# Design review: a 78-residue minibinder against 1,4-dihydroxy-2-naphthoyl-CoA hydrolase

The target is 1,4-dihydroxy-2-naphthoyl-CoA hydrolase.

Target sequence: MSTPVHRATRQVRFQHCDPAGIVFYPRYFELLEEIVTTWLASLTDAGSEAALLAARGEAPRIERLECRFSRPSLLGEHIDYTLEVRDVDAARVTLDYRIQHGTEERVAGTIVLRWYRFAPRPEAAALPPTLRTRLGPPAQRT

Starting binder, the first baseline: RPYLAIRIDGDVEANTVKVTFALRDADGRVLREQTKTLKMSFRALLRNHSRVRAGGVVTIEIRDDDGELALSFPIPRN

Here is the predicted structure of the unmutated complex.
């Protein structure tokens, strides 16, 4: 069994771009955060970040993002996010990601998400066991 | 030929982000690097970016919670 992979596509729109029609890079990471948090929450019993917050006061948050940029993305293009699990431990999910238009790489990097509990103050929390099982190595998924 | 690399390290408990911009050559050697720690969330950091063109230079700017310029990083035109 291969490592878990998630894919999502977005279309580049006016709000993502500078006046020249070129994506301004923070927009890539706003989309990445939406994609990854939606995906991870869907793998918990709560099914969504909103439900997870309501039921447990918990949510994933980005602890680290690393990236390098290749070619620019342009207004109207479809960009494909690919997220691949590199590592999962008791508190963190580490993913490698790529953003592509067709076969052309636009952005690549690594993102680390950590689980937090927010009441009464934010503090680090353990990864939900079902999430750790679903993302872990196949030999450990029982 | 030089490329921009970015690293962001967030600390939700402290409500801080540490951002590093690095301009690297094709061999990965760091040509220029700047690091700044800001009191804000990851989402606020992304919203507080702007790209400014002045004097023939394109510059990334990041503002803090008070709207003051916290980081200014010139980038290659390519």
């Amino acid at each position: 069994m291969s490592t878990p992979v998630h894919r999502a596509t977005r279309q580049v729109r006016f709000q993502h771009c500078d006046p020249a029609g070129i994506v301004f890079y923070p927009r890539y990471f706003e989309l990445l955060e939406e994609i990854v948090t939606t995906w991870l929450a869907s793998l918990t019993d709560a099914g969504s970040e909103a439900a997870l917050l309501a039921a447990r006061g918990e949510a994933p948050r980005i602890e680290r993002l690393e990236c390098r940029f290749s070619r620019p993305s342009l207004l109207g293009e479809h960009i494909d996010y690919t997220l691949e699990v590199r590592d999962v431990d008791a508190a963190r999910v580490t993913l490698d990601y790529r953003i592509q238009h067709g076969t052309e790489e636009r952005v690549a990097g690594t993102i680390v998400l950590r689980w937090y509990r927010f009441a009464p103050r934010p503090e680090a929390a353990a990864l939900p066991p079902t999430l750790r099982t679903r993302l872990g190595p196949p030999a450990q998924r029982t | 030929r030089p490329y921009l690399a970015i690293r962001i390290d967030g600390d939700v408990e402290a409500n801080t982000v540490k951002v590093t911009f690095a301009l690297r050559d094709a061999d990965g050697r760091v040509l220029r690097e700047q690091t700044k720690t800001l009191k804000m969330s990851f989402r606020a950091l992304l919203r507080n970016h702007s790209r400014v063109r002045a004097g023939g230079v394109v510059t990334i700017e990041i503002r803090d919670d008070d709207g003051e310029l916290a980081l200014s990083f010139p980038i290659p035109r390519n």

The structures and the effects of mutations described here were all computed from modelled interfaces; none was measured in an experiment.

## Step 1: positions 3, 6 and 13

The mutations were Y to N at position 3, I to Q at position 6 and E to K at position 13. Together they were predicted to be neutral, so the baseline stayed as it was. In the binder's first loop, Y3 had rested against target R68, while N3 only grazed F69. On strand 1, Q6 kept its backbone hydrogen bond with C67 and its contact with Y25 but lost F69. In the next loop, E13 had touched E123 and hydrogen-bonded to the backbone of A124; K13 formed a salt bridge with E123 instead. That attraction of opposite charges may have offset some of the lost contact.

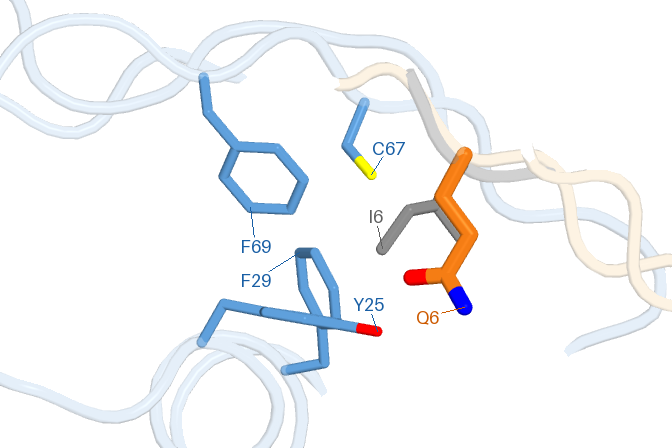
Binder position 6 with I (gray) changed to Q (orange), near target residues Y25, F29, C67 and F69 (blue). Throughout, dashed lines are the polar contacts of just the one model drawn; the description keeps to bonds found in a majority of the models.

## Step 2: positions 6 and 46

The mutations were I to A at position 6 and L to D at position 46. The pair was predicted to be deleterious and was not carried forward. A6 kept the backbone hydrogen bond with C67, but its small side chain lost Y25, C67 and F69. On helix 1, L46 had sat against target P26, F29 and E30, with its backbone hydrogen-bonded to R27. D46 kept only E30, a residue of the same charge. That repulsion, along with the lost greasy contact, probably hurt, though the two mutations cannot be separated.

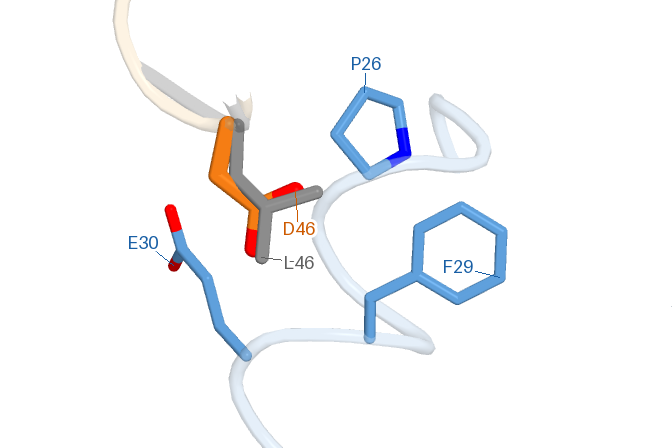
L to D at binder position 46, shown with target residues P26, F29 and E30.

## Step 3: positions 9 and 46

The mutations were D to R at position 9 and L to M at position 46. The result was predicted to be neutral, and the baseline was kept. D9, on strand 1, had formed a salt bridge with target R64; R9, now carrying the same charge as R64, merely brushed it and E63. M46 preserved every contact of L46, including the backbone hydrogen bond to R27, as might be expected of another flexible, hydrophobic side chain. Elsewhere, the binder's R53 gained a salt bridge with D18.

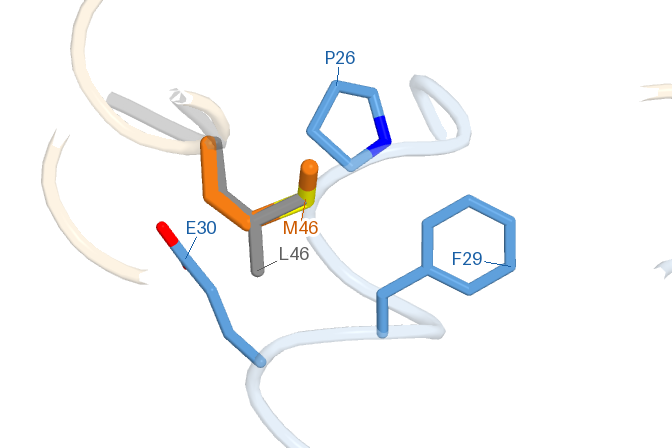
L to M at binder position 46, with target residues P26, F29 and E30.

## Step 4: positions 21 and 51

The mutations were F to L at position 21 and R to P at position 51. They were predicted to be beneficial, and both entered the new baseline. On strand 2, F21 had leaned on target Y25, which L21 scarcely reached. On strand 4, R51 had paired with D18 and touched F24; P51 kept only F24. The direct contacts therefore shrank and do not explain the gain. Nearby, L4 picked up Y25 and I6 picked up F29, but neither mutation can be given the credit alone.

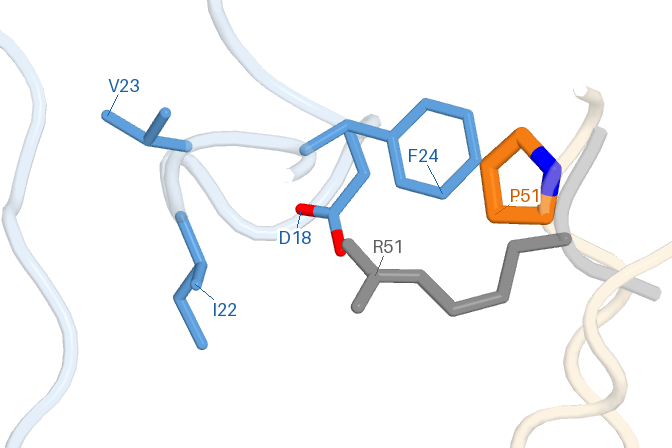
R to P at binder position 51, with target residues D18, I22, V23 and F24.

## Step 5: positions 4, 13 and 62

The mutations were L to N at position 4, E to P at position 13 and I to V at position 62. The set was predicted to be strongly deleterious and was dropped. On strand 1, N4 kept the backbone hydrogen bond with target F69 but lost the side-chain contacts with Y25 and F69. P13 gave up E123 and the A124 backbone and touched Y116 instead. The binder's own I62, on strand 5, had no steady contact with the target before or after. Losing hydrophobic surface at position 4 might have contributed, but the set does not show which mutation was costly.

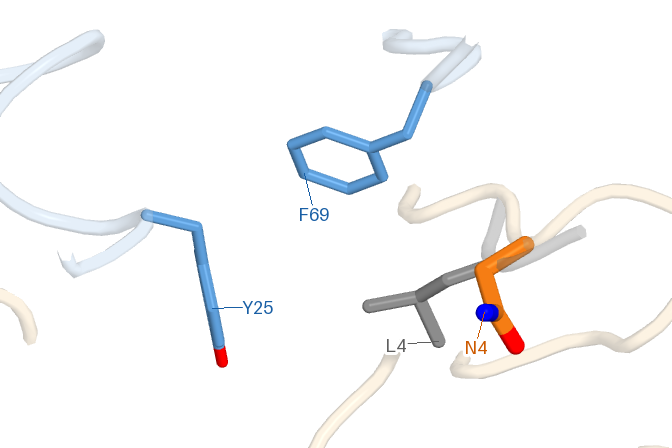
L to N at binder position 4, with target residues Y25 and F69.

## Step 6: positions 5 and 9

The mutations were A to E at position 5 and D to E at position 9. They were predicted to be neutral, and the baseline did not change. On strand 1, A5 had only grazed target C67, while E5 lay against R68, a residue of opposite charge. E9 kept the negative charge of D9 but lost the salt bridge with R64, and R7 lost its contact with R64 too. The new contact at position 5 may have balanced these losses.

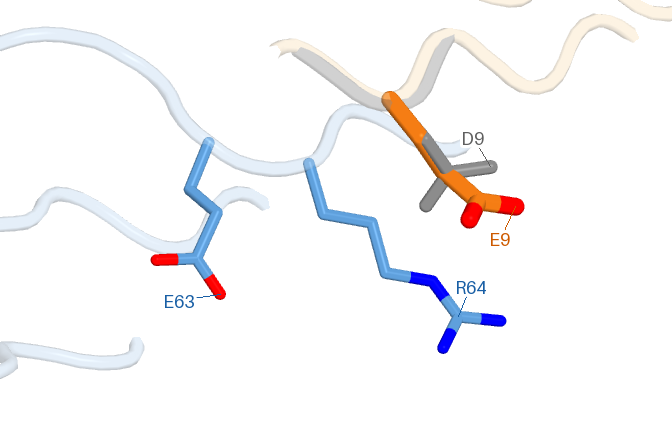
D to E at binder position 9, with target residues E63 and R64.

## Step 7: positions 9 and 12

The mutations were D to A at position 9 and V to K at position 12. They were predicted to be deleterious and were not adopted. A9 still touched target R64 but could no longer form a salt bridge with it. In the loop after strand 1, V12 had rested on R61, Y116 and P122; K12 reached Y116, F118 and P122 but brought its positive charge close to R61. That repulsion is a likely part of the cost. R7 also lost its salt bridge with E66.

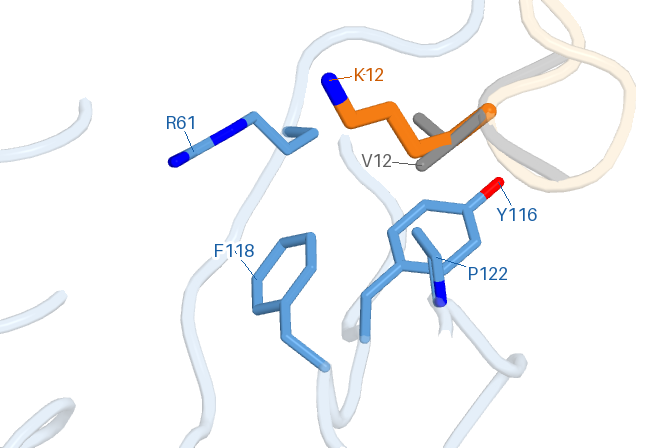
V to K at binder position 12, with target residues R61, Y116, F118 and P122.

## Step 8: positions 1, 4 and 10

The mutations were R to G at position 1, L to N at position 4 and G to N at position 10. Together they were predicted to be beneficial, and all three joined the baseline. Position 1, in a loop, had no steady target contact either way. N4 again kept only its backbone hydrogen bond with F69, while I75 and P76 moved onto Y25, and P76 onto F69 as well. On strand 1, N10 kept the backbone pairing with E63, and its side chain added contact with E63 and a hydrogen bond to the backbone of I62. A polar side chain gaining a polar partner there is a plausible source of the benefit, though it was not isolated.

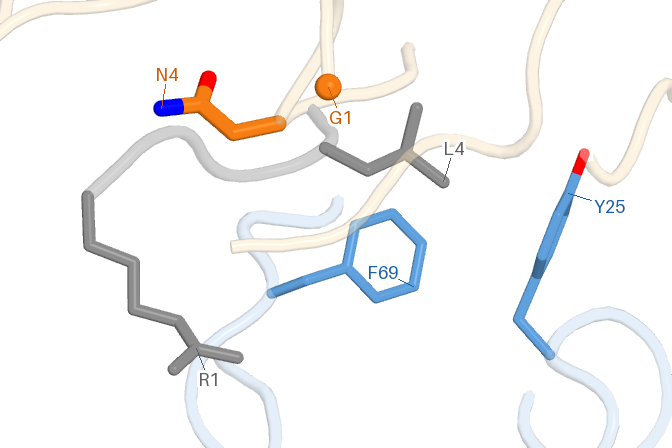
L to N at binder position 4 and R to G at position 1, with target residues Y25 and F69.

## Step 9: positions 9 and 13

The mutations were D to P at position 9 and E to H at position 13. The pair was predicted to be strongly deleterious, and the baseline stood. The model could not place this variant reliably against the target, so no new contacts can be read. What was at stake was D9's salt bridge with R64 and E13's contacts with E123 and A124. Proline is often poorly tolerated within a strand, which may matter at position 9, but H13 changed at the same time.

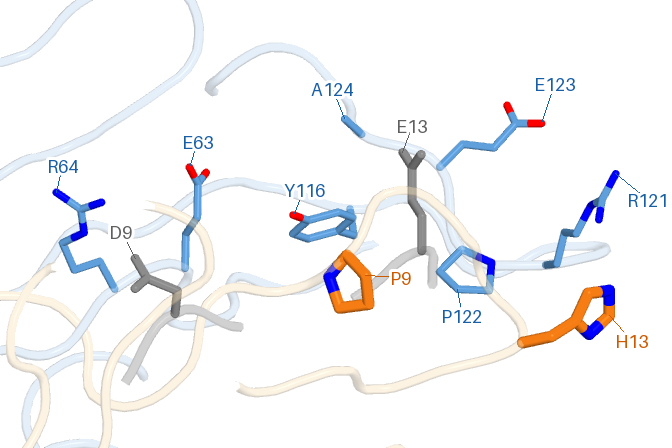
D to P at binder position 9 and E to H at position 13, laid onto the earlier design's pose, near target residues E63, R64, P122, E123 and A124.

## Step 10: positions 49, 50 and 77

The mutations were H to W at position 49, S to G at position 50 and R to Q at position 77. They were predicted to be deleterious and were left out. On strand 4, H49 had touched target F24, Y25 and P26 and hydrogen-bonded to Y25. W49 kept F24 and P26 and gained F29, but lost Y25 altogether. G50 and Q77 made only marginal contacts, as S50 and R77 had. The bulk of W49 may have disturbed its surroundings, since P76 also lost Y25 and F69.

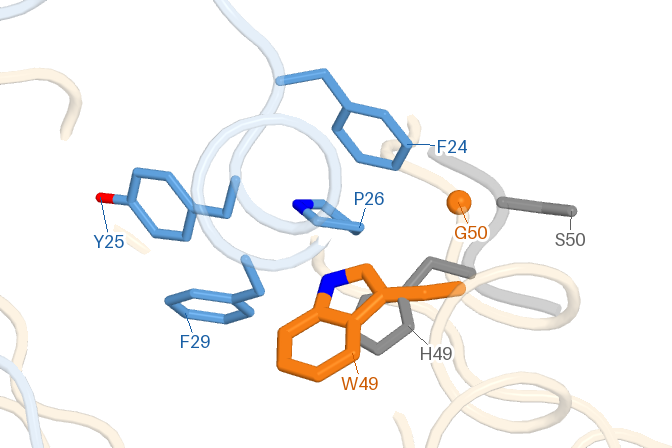
H to W at binder position 49 and S to G at position 50, with target residues F24, Y25, P26 and F29.

## Step 11: positions 4 and 6

The mutations were N to K at position 4 and I to D at position 6. They were predicted to be strongly deleterious, so neither was kept. K4 lost the backbone hydrogen bond with target F69. D6 kept its own with C67 but lost all side-chain contact with Y25, F29 and F69. A charge among these aromatic residues is a probable reason for the fall. I75 and P76 also came away from Y25.

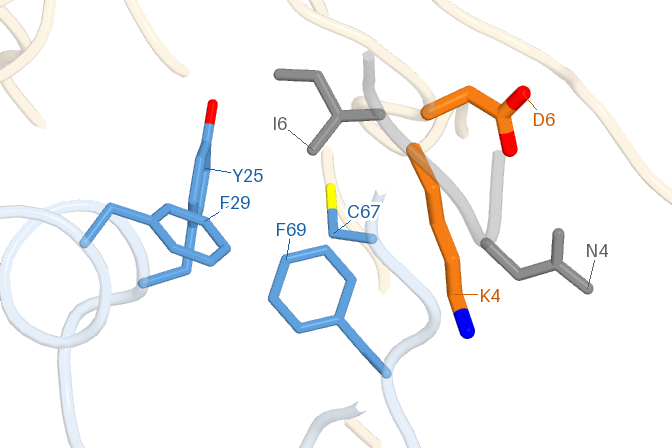
I to D at binder position 6 and N to K at position 4, with target residues Y25, F29, C67 and F69.

## Step 12: positions 43, 46 and 47

The mutations, all on helix 1, were R to F at position 43, L to K at position 46 and R to M at position 47. They were predicted to be deleterious, and the baseline was retained. F43 lost the salt bridge that R43 had made with target E33, and K46 lost steady contact altogether. M47 took over much of L46's role, touching P26 and F29 with its backbone hydrogen-bonded to R27. Even so, that hydrophobic replacement apparently did not make up for the other losses.

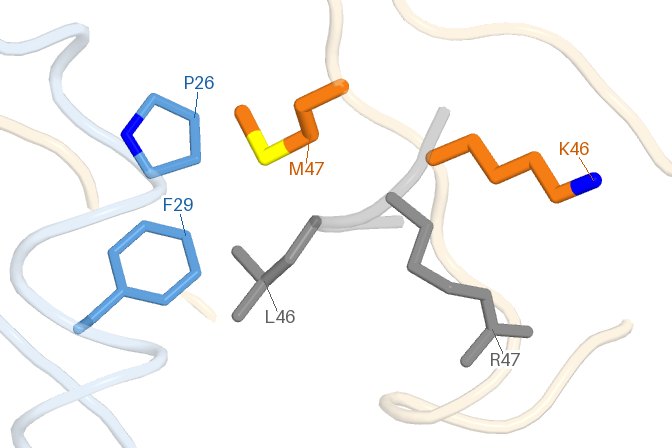
L to K at binder position 46 and R to M at position 47, with the old binder laid onto the new pose and target residues P26 and F29.

## Step 13: positions 6, 13 and 75

The mutations were I to F at position 6, E to L at position 13 and I to R at position 75. The trio was predicted to be strongly deleterious and was rejected. F6 kept Y25, C67 and its backbone hydrogen bond but lost F29 and F69, perhaps because the larger ring fitted less well. L13 touched Y116, P122 and E123. In a loop, R75 exchanged contact with F24 and Y25 for a salt bridge with D18 and a hydrogen bond to the backbone of V23, while R53 lost its own bridge to D18.

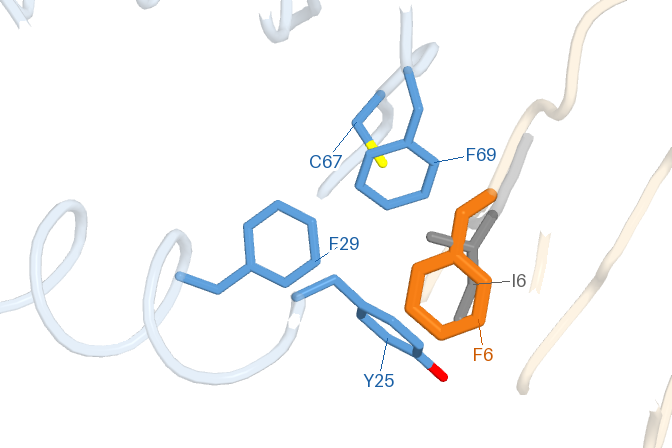
I to F at binder position 6, with target residues Y25, F29, C67 and F69.

## Step 14: positions 10, 46 and 73

The mutations were N to Y at position 10, L to Y at position 46 and F to R at position 73. They were predicted to be strongly deleterious and went no further. Y10 kept the backbone pairing with target E63 but lost the side-chain hydrogen bond to the backbone of I62. Y46 held P26 and E30 and gained a hydrogen bond to E33, yet lost F29 and the backbone hydrogen bond to R27. Its size may have suited the site poorly. On strand 6, F73 had only skimmed Y25, and R73 had no steady contact.

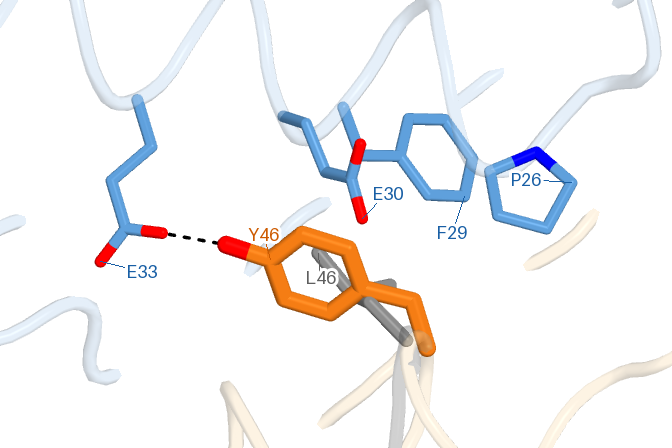
L to Y at binder position 46, with target residues P26, F29, E30 and E33.

## Step 15: positions 8, 43 and 76

The mutations were I to E at position 8, R to Y at position 43 and P to W at position 76. They were predicted to be strongly deleterious, leaving the baseline in place. On strand 1, E8 kept both contact with target F29 and the backbone hydrogen bond with L65, but set a charge against an aromatic ring, a likely penalty. Y43 replaced the salt bridge to E33 with a hydrogen bond and also touched R61. W76 lost Y25 and F69.

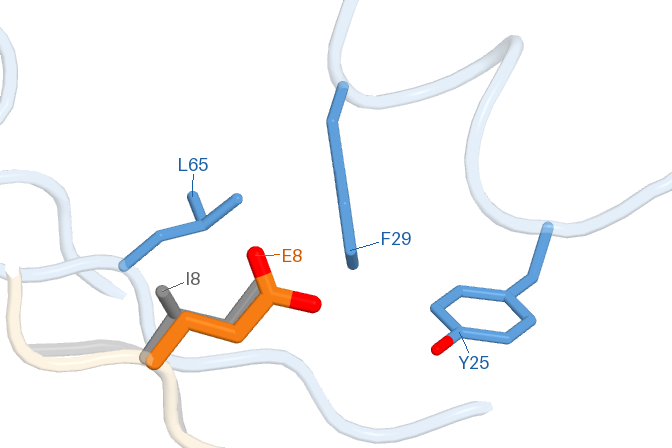
I to E at binder position 8, with target residues Y25, F29 and L65.

## Step 16: positions 7, 12 and 13

The mutations were R to K at position 7, V to Y at position 12 and E to D at position 13. They were predicted to be deleterious and were not carried forward. K7 preserved the charge and the contact with target E66 but no longer lay against R64. Y12 kept R61 and Y116 but lost P122. The shorter D13 made no steady contact, probably for want of reach. I75 and P76 also lost Y25.

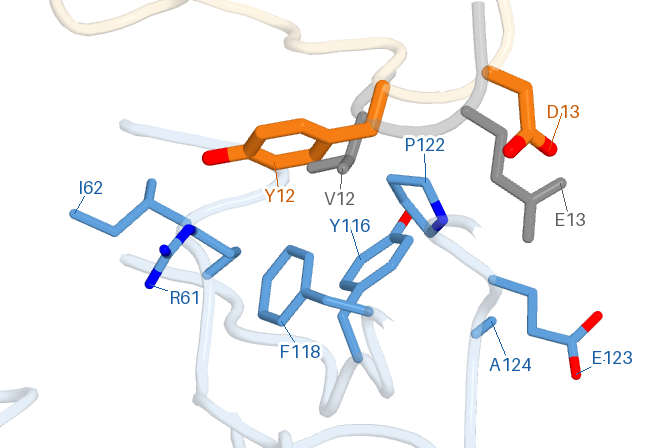
V to Y at binder position 12 and E to D at position 13, with target residues R61, Y116, P122, E123 and A124.

## Step 17: positions 13 and 43

The mutations were E to A at position 13 and R to Q at position 43. They were predicted to be neutral, and the baseline remained unchanged. A13 gave up E123 and the A124 backbone, barely reaching Y116 and P122. Q43 stayed against target E33, with a hydrogen bond in place of the salt bridge. Losing the positive charge also removed a repulsion with R61, which may have helped to balance the exchange.

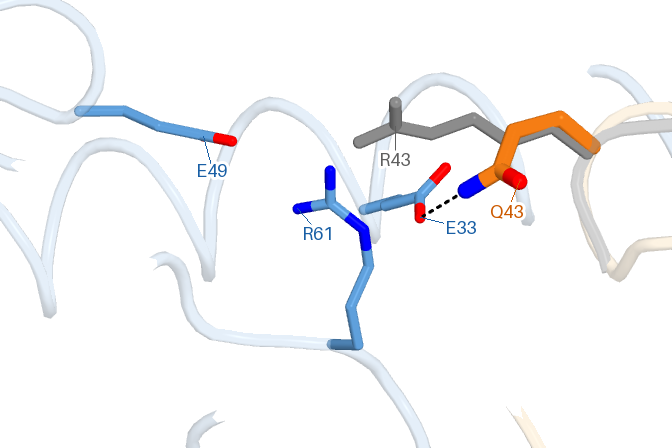
R to Q at binder position 43, with target residues E33, E49 and R61.

The best design overall was therefore the baseline set at step 8, with G1, N4, N10, L21 and P51 in place of the starting residues.

Best design: GPYNAIRIDNDVEANTVKVTLALRDADGRVLREQTKTLKMSFRALLRNHSPVRAGGVVTIEIRDDDGELALSFPIPRN

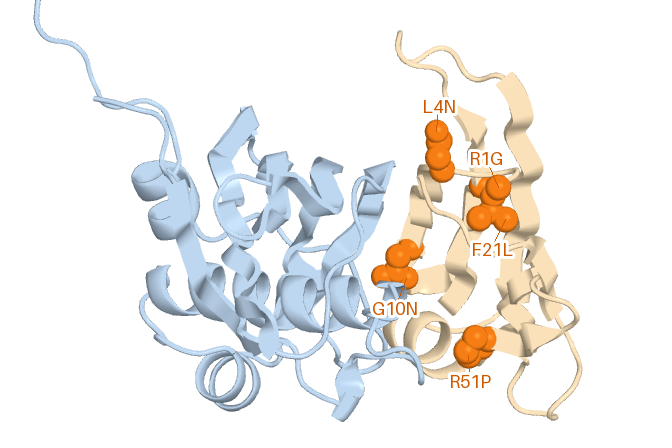
The whole complex, with the target in pale blue, the binder in pale orange and the side chains that differ from the start as orange spheres.

## What this target wants from a binder

The predictions favor a binder whose strand 1 pairs with target residues 63 to 69 while helix 1 and strand 4 cover P26, F29 and Y25. Most mutations came in groups, so these lessons are leanings.

Position 46 gives the clearest one: it favors a flexible hydrophobic side chain against P26 and F29. L and M held, while D, K and Y all appeared in sets predicted to be worse. Position 6 suits a medium-sized, uncharged side chain. I served well and Q was tolerated, but A, D and F fell in losing sets. At position 8, I looks safer than a charged E.

At position 4, N was part of one strongly deleterious set and one beneficial set, so its value seems to depend on its companions. N at position 10 is favored for its polar contacts with E63 and the backbone of I62. Position 12 favors the small, greasy V near R61 and P122; K and Y both came with losses.

Charge helps in places without being essential. D9 can pair with R64, yet E and R were tolerated there. R43 can pair with E33, and Q was an adequate substitute, whereas F and Y came in losing sets. Position 13 accepted K and A in neutral sets, so E13's contacts seem dispensable. H49 is worth keeping beside Y25.

Above all, the predictions advise against placing charge among the target's aromatic residues, adding bulk at positions 6 and 46, or putting proline at position 9.